The target was coiled-coil-helix-coiled-coil-helix domain-containing protein 7 from Cloeon dipterum, possibly a single domain of it. The binder, a nanobody, was modelled against a mostly helical site.

Target sequence: MRNDPAKLTSEYNNPCLKEQELSFKCMHDNNFDRDSCTNVFKNYQVCKEFWNHIKVQRRRDGIKPYMPPPEERDQIKSDYLNSRKKW

Starting nanobody, numbered sequentially along the chain: QVQLVESGGGLVQAGGSLRLSCAASGSISRIQSVGWYRQAPGKQRELVAVIFSSGSTSYADSVEGRSTISSDNAKNTVYLQLSSLKPEDTAVYYCNAVVLPDDNFENFTPYWGQGTQVTVSS

Predicted complex (target, then binder):
């Protein structure tokens, strides 16, 4: 599991992989009842919107890679929460 | 739009093994997860294992350590290997696929196969 190359590649390219998997898990655990998973689905959308905002900003600033590598992501999230930046 | 056909069920002695197959056809490009469920007589259908398009897997506690879900994308087939089978594993096993036509989970569509019977004798 840890050594699955496809999984490692997905995490690198998908900053919302955990939120996506939680959405699938919620569906399976709740027998596909959409109302039970509304908050989890919304959390995935918010995650995607946030990282798209970050990617767009880095592209404007010429900072590559445009999608931050995984090790920088926690700090970037924390900076936005602490500074109350909007996206 | 997605067809799922299970196979590999049958009668097996306790302690034995089976490999179940789920062949997918139709509009399969948007399948995001394939899972195996089972339903024993008088019980609700329960999740056994699921494999996601990322390659991640999840297993029910009742089969942890005794099952492996895997995929062969060239054949559009997902397998469930069951070992150390017990009489309580007796059930109809169903394949499930979840299609997500866009990247919005509110639009998900589940598809189901017709099931394959697994019977484990003492």
């Amino acid at each position: 599991m840890r050594n699955d190359p496809a999984k490692l590649t997905s995490e690198y390219n998908n900053p919302c992989l955990k939120e996506q998997e939680l959405s699938f898990k919620c569906m399976h655990d709740n027998n596909f009842d959409r109302d039970s998973c509304t908050n989890v689905f919304k959390n995935y959308q918010v995650c995607k919107e946030f990282w798209n905002h970050i990617k767009v900003q880095r592209r404007r600033d010429g900072i590559k890679p445009y999608m931050p590598p995984p090790e920088e992501r926690d700090q970037i999230k924390s900076d936005y929460l602490n500074s109350r930046k909007k996206w | 739009q997605v067809q799922l056909v299970e196979s590999g069920g049958g009668l097996v002695q306790a302690g034995g093994s089976l490999r179940l197959s789920c062949a997918a056809s139709g509009s399969i490009s948007r399948i995001q997860s394939v899972g195996w469920y089972r339903q024993a007589p008088g019980k609700q259908r329960e999740l056994v294992a699921v494999i996601f398009s990322s390659g991640s897997t999840s297993y029910a506690d009742s089969v942890e350590g005794r099952s492996t879900i895997s995929s062969d994308n060239a054949k559009n087939t997902v397998y469930l290997q069951l070992s150390s089978l017990k009489p309580e594993d007796t059930a109809v096993y169903y394949c499930n696929a979840v299609v997500l036509p866009d990247d919005n989970f509110e639009n998900f569509t589940p598809y189901w196969g017709q099931g394959t019977q697994v019977t484990v004798s003492s």

The site ran along the target's helices from L17 to K48, with the loop residue F32 in between. The nanobody met it with all three CDRs and part of its framework. Every structure and outcome here was computed, and none was confirmed by experiment.

The Q32L+N104I change was predicted to hurt binding badly. The binder's Q32, in CDR1, had rested against the target's F24, while N104 in CDR3 only grazed the target's Q45. Both substitutions replaced an amide with a hydrocarbon side chain, but the mutant could not be placed reliably, so contacts did not explain the loss.

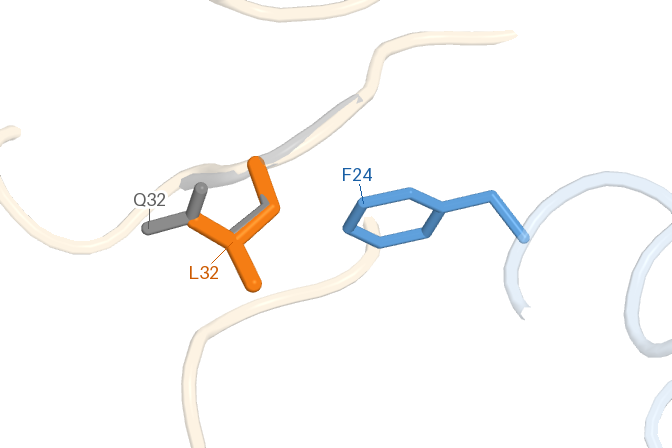
Q32L near the target's F24, with the mutant laid onto the earlier pose, the old side chain gray, the new one orange and target residues blue. Dashes in these pictures mark polar contacts in a single prediction; a bond that most other predictions lack is treated as absent in the text.

The S54N+D103Y mutant was expected to bind less tightly than the best design so far, still the starting nanobody. S54 in CDR2 had hydrogen-bonded to the target's E21. D103 in CDR3 had hydrogen-bonded to the target's Y44 and formed a salt bridge with K48, which tyrosine cannot do. With the new pose uncertain, neither substitution could be singled out.

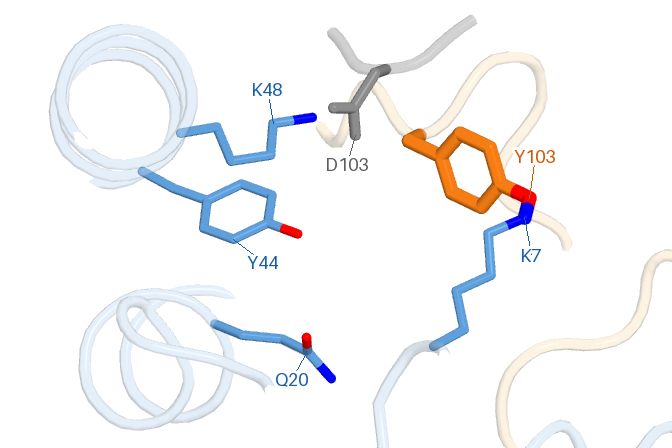
D103Y with the target's K7, Q20, Y44 and K48.

Set against the best design so far, N96M+F108L was indistinguishable in predicted binding and was not kept. In CDR3, methionine touched the target's F32 as N96 had. F108 had lain against the target's M27, F32, R34 and F41. Leucine retained M27, F32 and the backbone hydrogen bond to R34, and reached F24 instead of F41. A smaller hydrophobic side chain apparently could serve here.

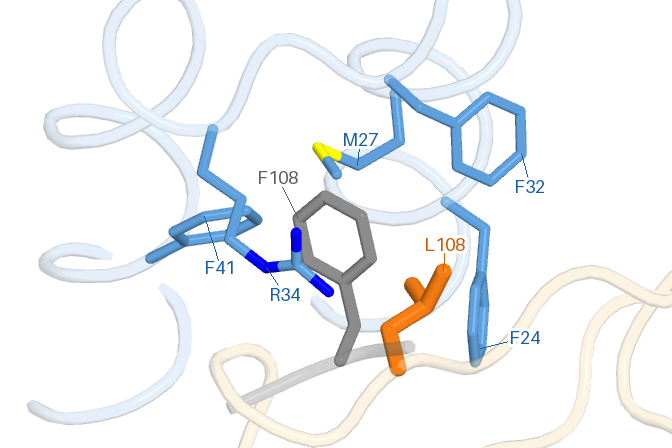
F108L among the target's F24, M27, F32, R34 and F41.

With T57H+N96E, the modelled complex held together about as tightly as before, and this mutant was also left behind. Position 57 in CDR2 had no lasting contact with the target in either form. Glutamate at 96 still touched the target's F32, although the binder's V98 lost that contact. Having accepted both methionine and an acid, position 96 seemed undemanding.

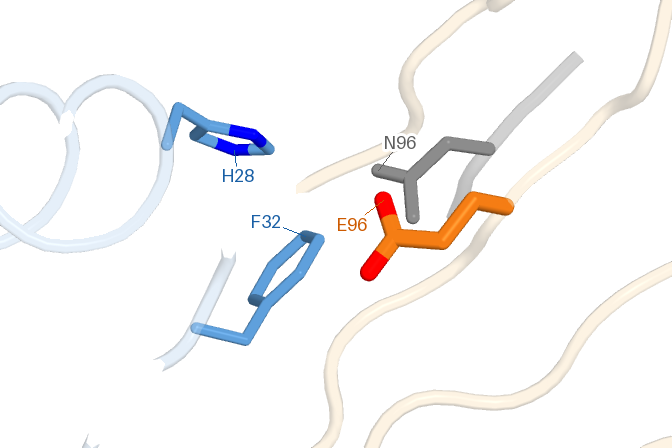
N96E beside the target's H28 and F32.

The N104T+F108K change weakened predicted binding. The binder gave up a marginal contact at 104 and the ring at 108, and no dependable pose emerged. Lysine would bring a positive charge to the target's hydrophobic M27, F32 and F41, next to the positive R34. That was a plausible cause, though N104T could have contributed.

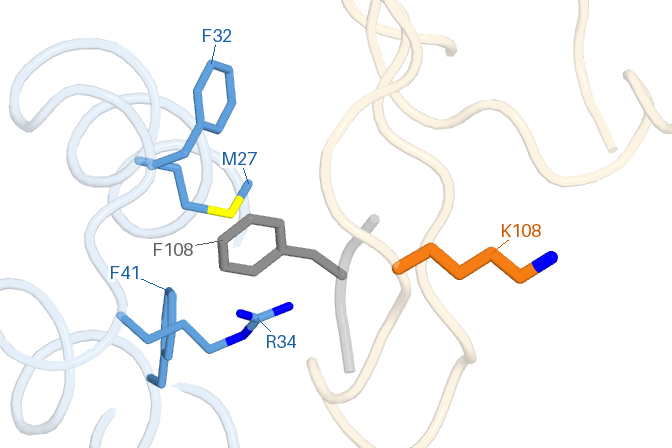
F108K with the target's M27, F32, R34 and F41, the mutant laid onto the earlier pose.

The S54V+F105N mutant was computed to bind more weakly than the best design so far. F105 in CDR3 had nestled among the target's Q20, S23, F24, M27, F41 and Y44. Asparagine hydrogen-bonded to S23 but no longer reached Q20 or M27, and the binder's D103 lost its links to Y44 and its salt bridge to K48. Valine at 54 exchanged the hydrogen bond to E21 for contact with the target's L17. The small polar residue at 105 probably filled its pocket poorly.

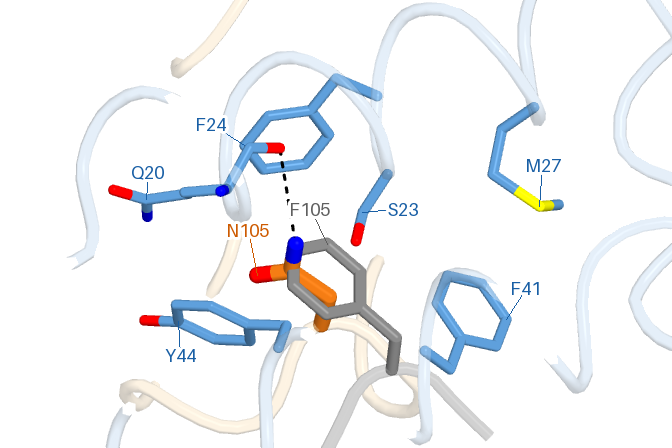
F105N among the target's Q20, S23, F24, M27, F41 and Y44.

For F52I+F108G, predicted binding was far inferior. F52 in CDR2 had leaned on the target's F24, and glycine at 108 left no side chain to cover M27, F32 and F41. The model found no trustworthy arrangement for the complex. Removing both rings likely cost much hydrophobic burial, and glycine may also have loosened CDR3.

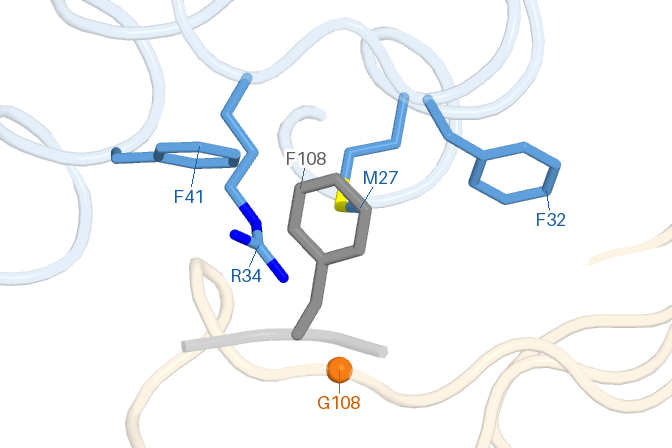
F108G with the target's M27, F32, R34 and F41.

The complex with Q32S+D103Q was predicted to be weaker than that of the best design so far. Serine at 32 still touched the target's F24. Glutamine at 103 kept a backbone hydrogen bond to the target's K48 but lost the salt bridge and the contacts with Y44. Those were the visible losses, although shortening the side chain at 32 may also have mattered.

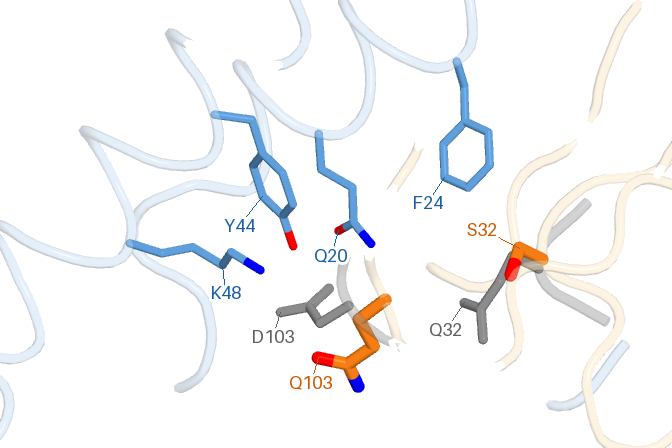
D103Q and Q32S with the target's Q20, F24, Y44 and K48.

The S56D+F108H change hurt binding in the model. S56 in CDR2 had hydrogen-bonded to the target's E21, whereas aspartate put a second negative charge beside it. The binder shifted, with histidine at 108 leaving F32 and R34 and hydrogen-bonding to the target's S23, while D103 came away from Y44. Charge repulsion and the more polar ring were both credible causes.

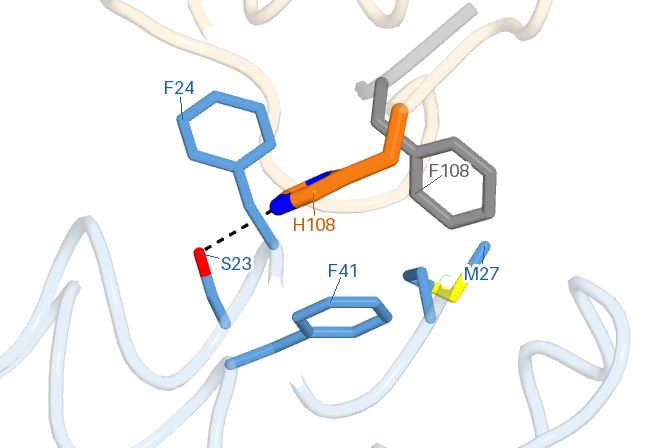
F108H with the target's S23, F24, M27 and F41, the old binder laid onto the new pose.

The N104Q+F105H mutant was expected to hold the target less tightly than the best design so far. Glutamine at 104 made no persistent contact, and histidine left the pocket that F105 had filled, merely brushing the target's R34. In the shifted pose, CDR2 gained contacts with the target's E21 and K25, but D103 again lost Y44. As with asparagine, a more polar residue at 105 seemed to unsettle the neighboring part of CDR3.

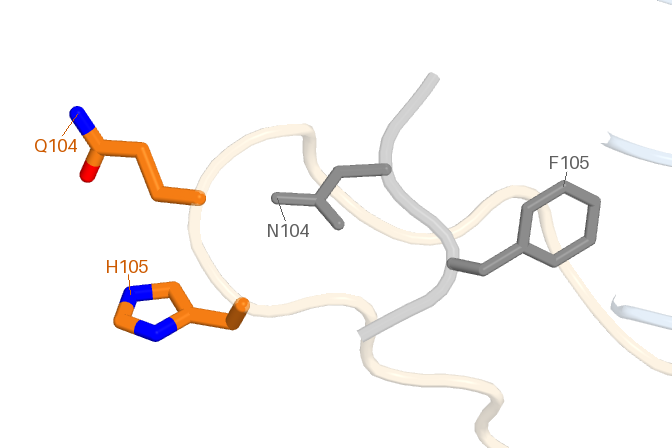
F105H and N104Q, with the old binder laid onto the new pose and no target residue close enough to be drawn.

When S33T+F52Y was compared with the best design so far, its predicted binding was superior, and both substitutions were carried forward. Threonine in CDR1 preserved serine's contact with the target's F24 and its hydrogen bond to H28. Tyrosine at 52 stayed against F24 and also reached E21. Each added a small group while preserving the original chemistry, which may have tightened the fit, but their effects were not separated.

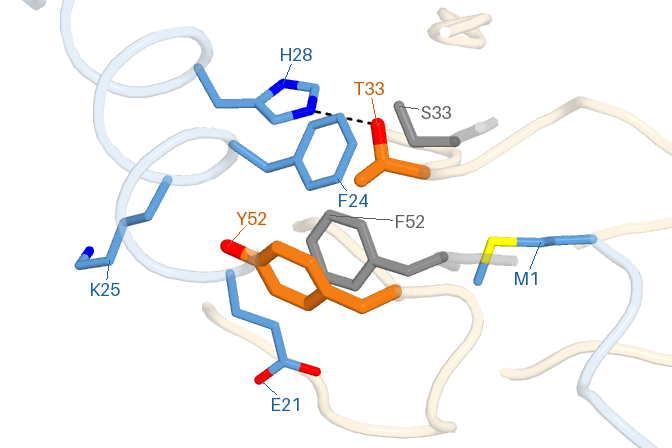
F52Y and S33T with the target's M1, E21, F24, K25 and H28.

Adding S54Y+G55A to this new design gave a complex of about equal predicted strength, so the pair was dropped. Tyrosine at 54 lay against the target's L17 and E21 in place of serine's hydrogen bond. Alanine at 55, where glycine had made no regular contact, skimmed the target's M1. The binder's Y52 lost E21, so the new packing may simply have offset what was given up.

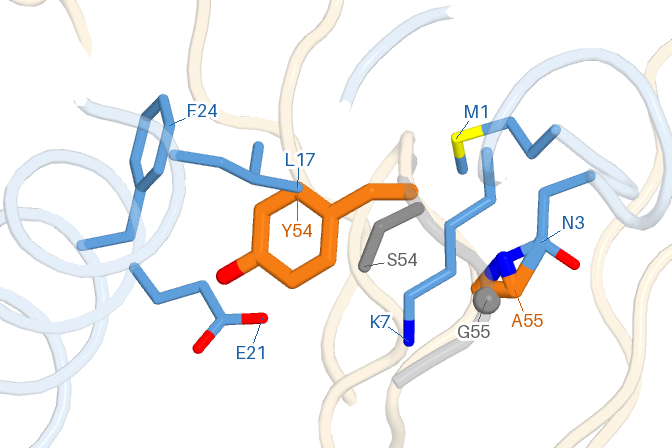
S54Y and G55A with the target's M1, N3, K7, L17, E21 and F24.

The D103L+E106R change was neutral for predicted binding and was not retained. Leucine lost the salt bridge to the target's K48 but made backbone hydrogen bonds to Y44 and K48. At 106 in CDR3, the backbone hydrogen bond to the target's R34 survived the charge reversal. The salt bridge was therefore dispensable in this setting, a caution against blaming it alone for the earlier losses with tyrosine and glutamine.

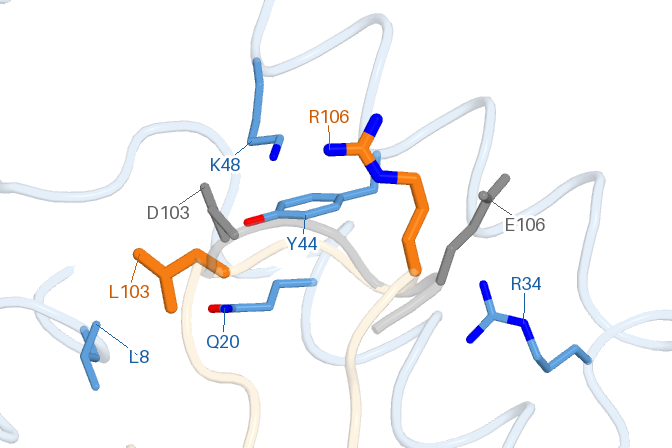
D103L and E106R with the target's L8, Q20, R34, Y44 and K48.

The S53R+P110V mutant was predicted to bind more tightly and became the best design so far. S53 in CDR2 had only just reached the target's R2, and arginine formed no stable contact in this model. Valine at 110 in CDR3 touched the target's F32 as proline had, while the binder's N96 lost that contact. The contacts did not account for the gain, though replacing proline might have let the loop settle differently.

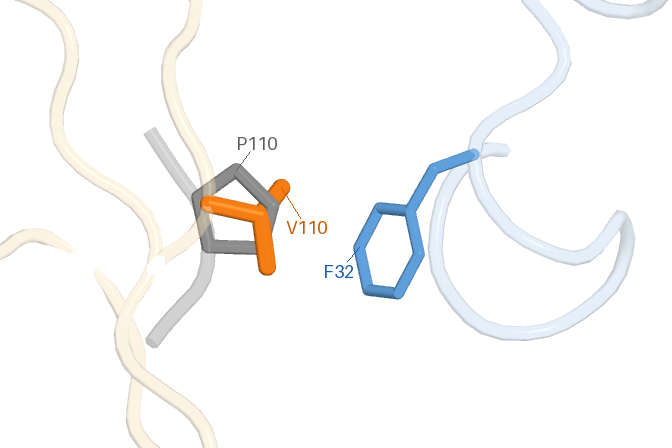
P110V against the target's F32.

E106Q+F108Y could not be told apart from the best design so far in computed binding, and it was set aside. Glutamine at 106 lost the faint contact with the target's R34. Tyrosine at 108 stayed against M27 and hydrogen-bonded to the backbone of the target's F32, but gave up phenylalanine's packing with F32 and its contacts with R34. The new polar bond may have balanced these losses.

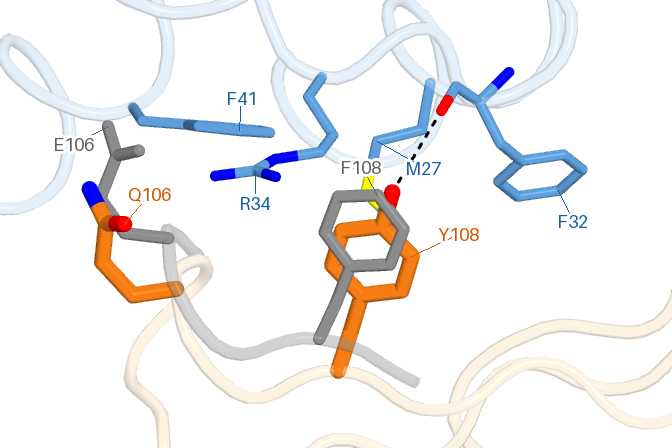
F108Y and E106Q with the target's M27, F32, R34 and F41.

With E106D+F108W, the modelled complex was tighter than that of the best design so far, and both substitutions were kept. Tryptophan covered the target's M27, F32 and R34 and reached F41, which phenylalanine no longer touched in the preceding design. D106 and F105 made backbone hydrogen bonds to R34, while the framework's Y37 and W112 lost contact with F32. The larger ring probably filled the hydrophobic patch better, although the shorter acid may have shared the credit.

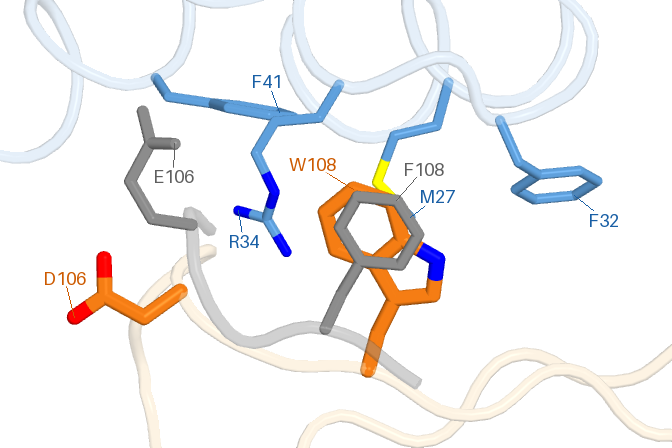
F108W and E106D with the target's M27, F32, R34 and F41.

That mutant was the best design overall, carrying S33T+F52Y+S53R+E106D+F108W+P110V. Its predicted binding was far better than the starting nanobody's, and its interface was modelled with confidence. In that final model, the binder's R53 also touched the target's T9.

Final sequence: QVQLVESGGGLVQAGGSLRLSCAASGSISRIQTVGWYRQAPGKQRELVAVIYRSGSTSYADSVEGRSTISSDNAKNTVYLQLSSLKPEDTAVYYCNAVVLPDDNFDNWTVYWGQGTQVTVSS

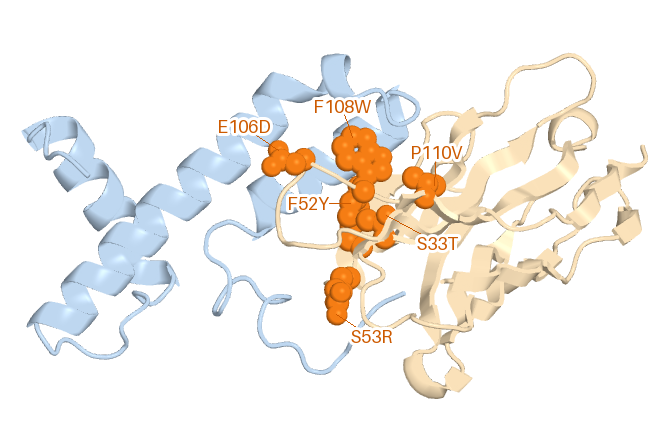
The whole final complex, with the target pale blue, the binder pale orange and the side chains that differ from the start as orange spheres.

The predictions favored a binder that covered the target's hydrophobic surface with large CDR3 side chains, though every substitution was tested in a pair, leaving individual preferences as inferences. Position 105 did best as phenylalanine, set among the target's F24, M27, F41 and Y44. Position 108 needed a bulky, largely nonpolar side chain against M27 and F32: tryptophan appeared in the best design, and leucine and tyrosine were tolerated. Valine at 110 added cover for F32, while Q32, T33 and an aromatic residue at 52, preferably tyrosine, surrounded the target's F24.

Around that core, the favored design used the binder's T33 and Y37 to hydrogen-bond to the target's H28, serines at 54 and 56 for E21, and D103 for Y44 and K48, although tyrosine at 54 and leucine at 103 were also accepted. Position 106 bonded to R34 through the backbone and tolerated either charge. The predictions argued against polar replacements at 105, against glycine, lysine or histidine at 108, and against an acid at 56 beside the target's E21. Every mutant that altered the binder's Q32 or N104 also fared worse, so those were best left alone until tested singly.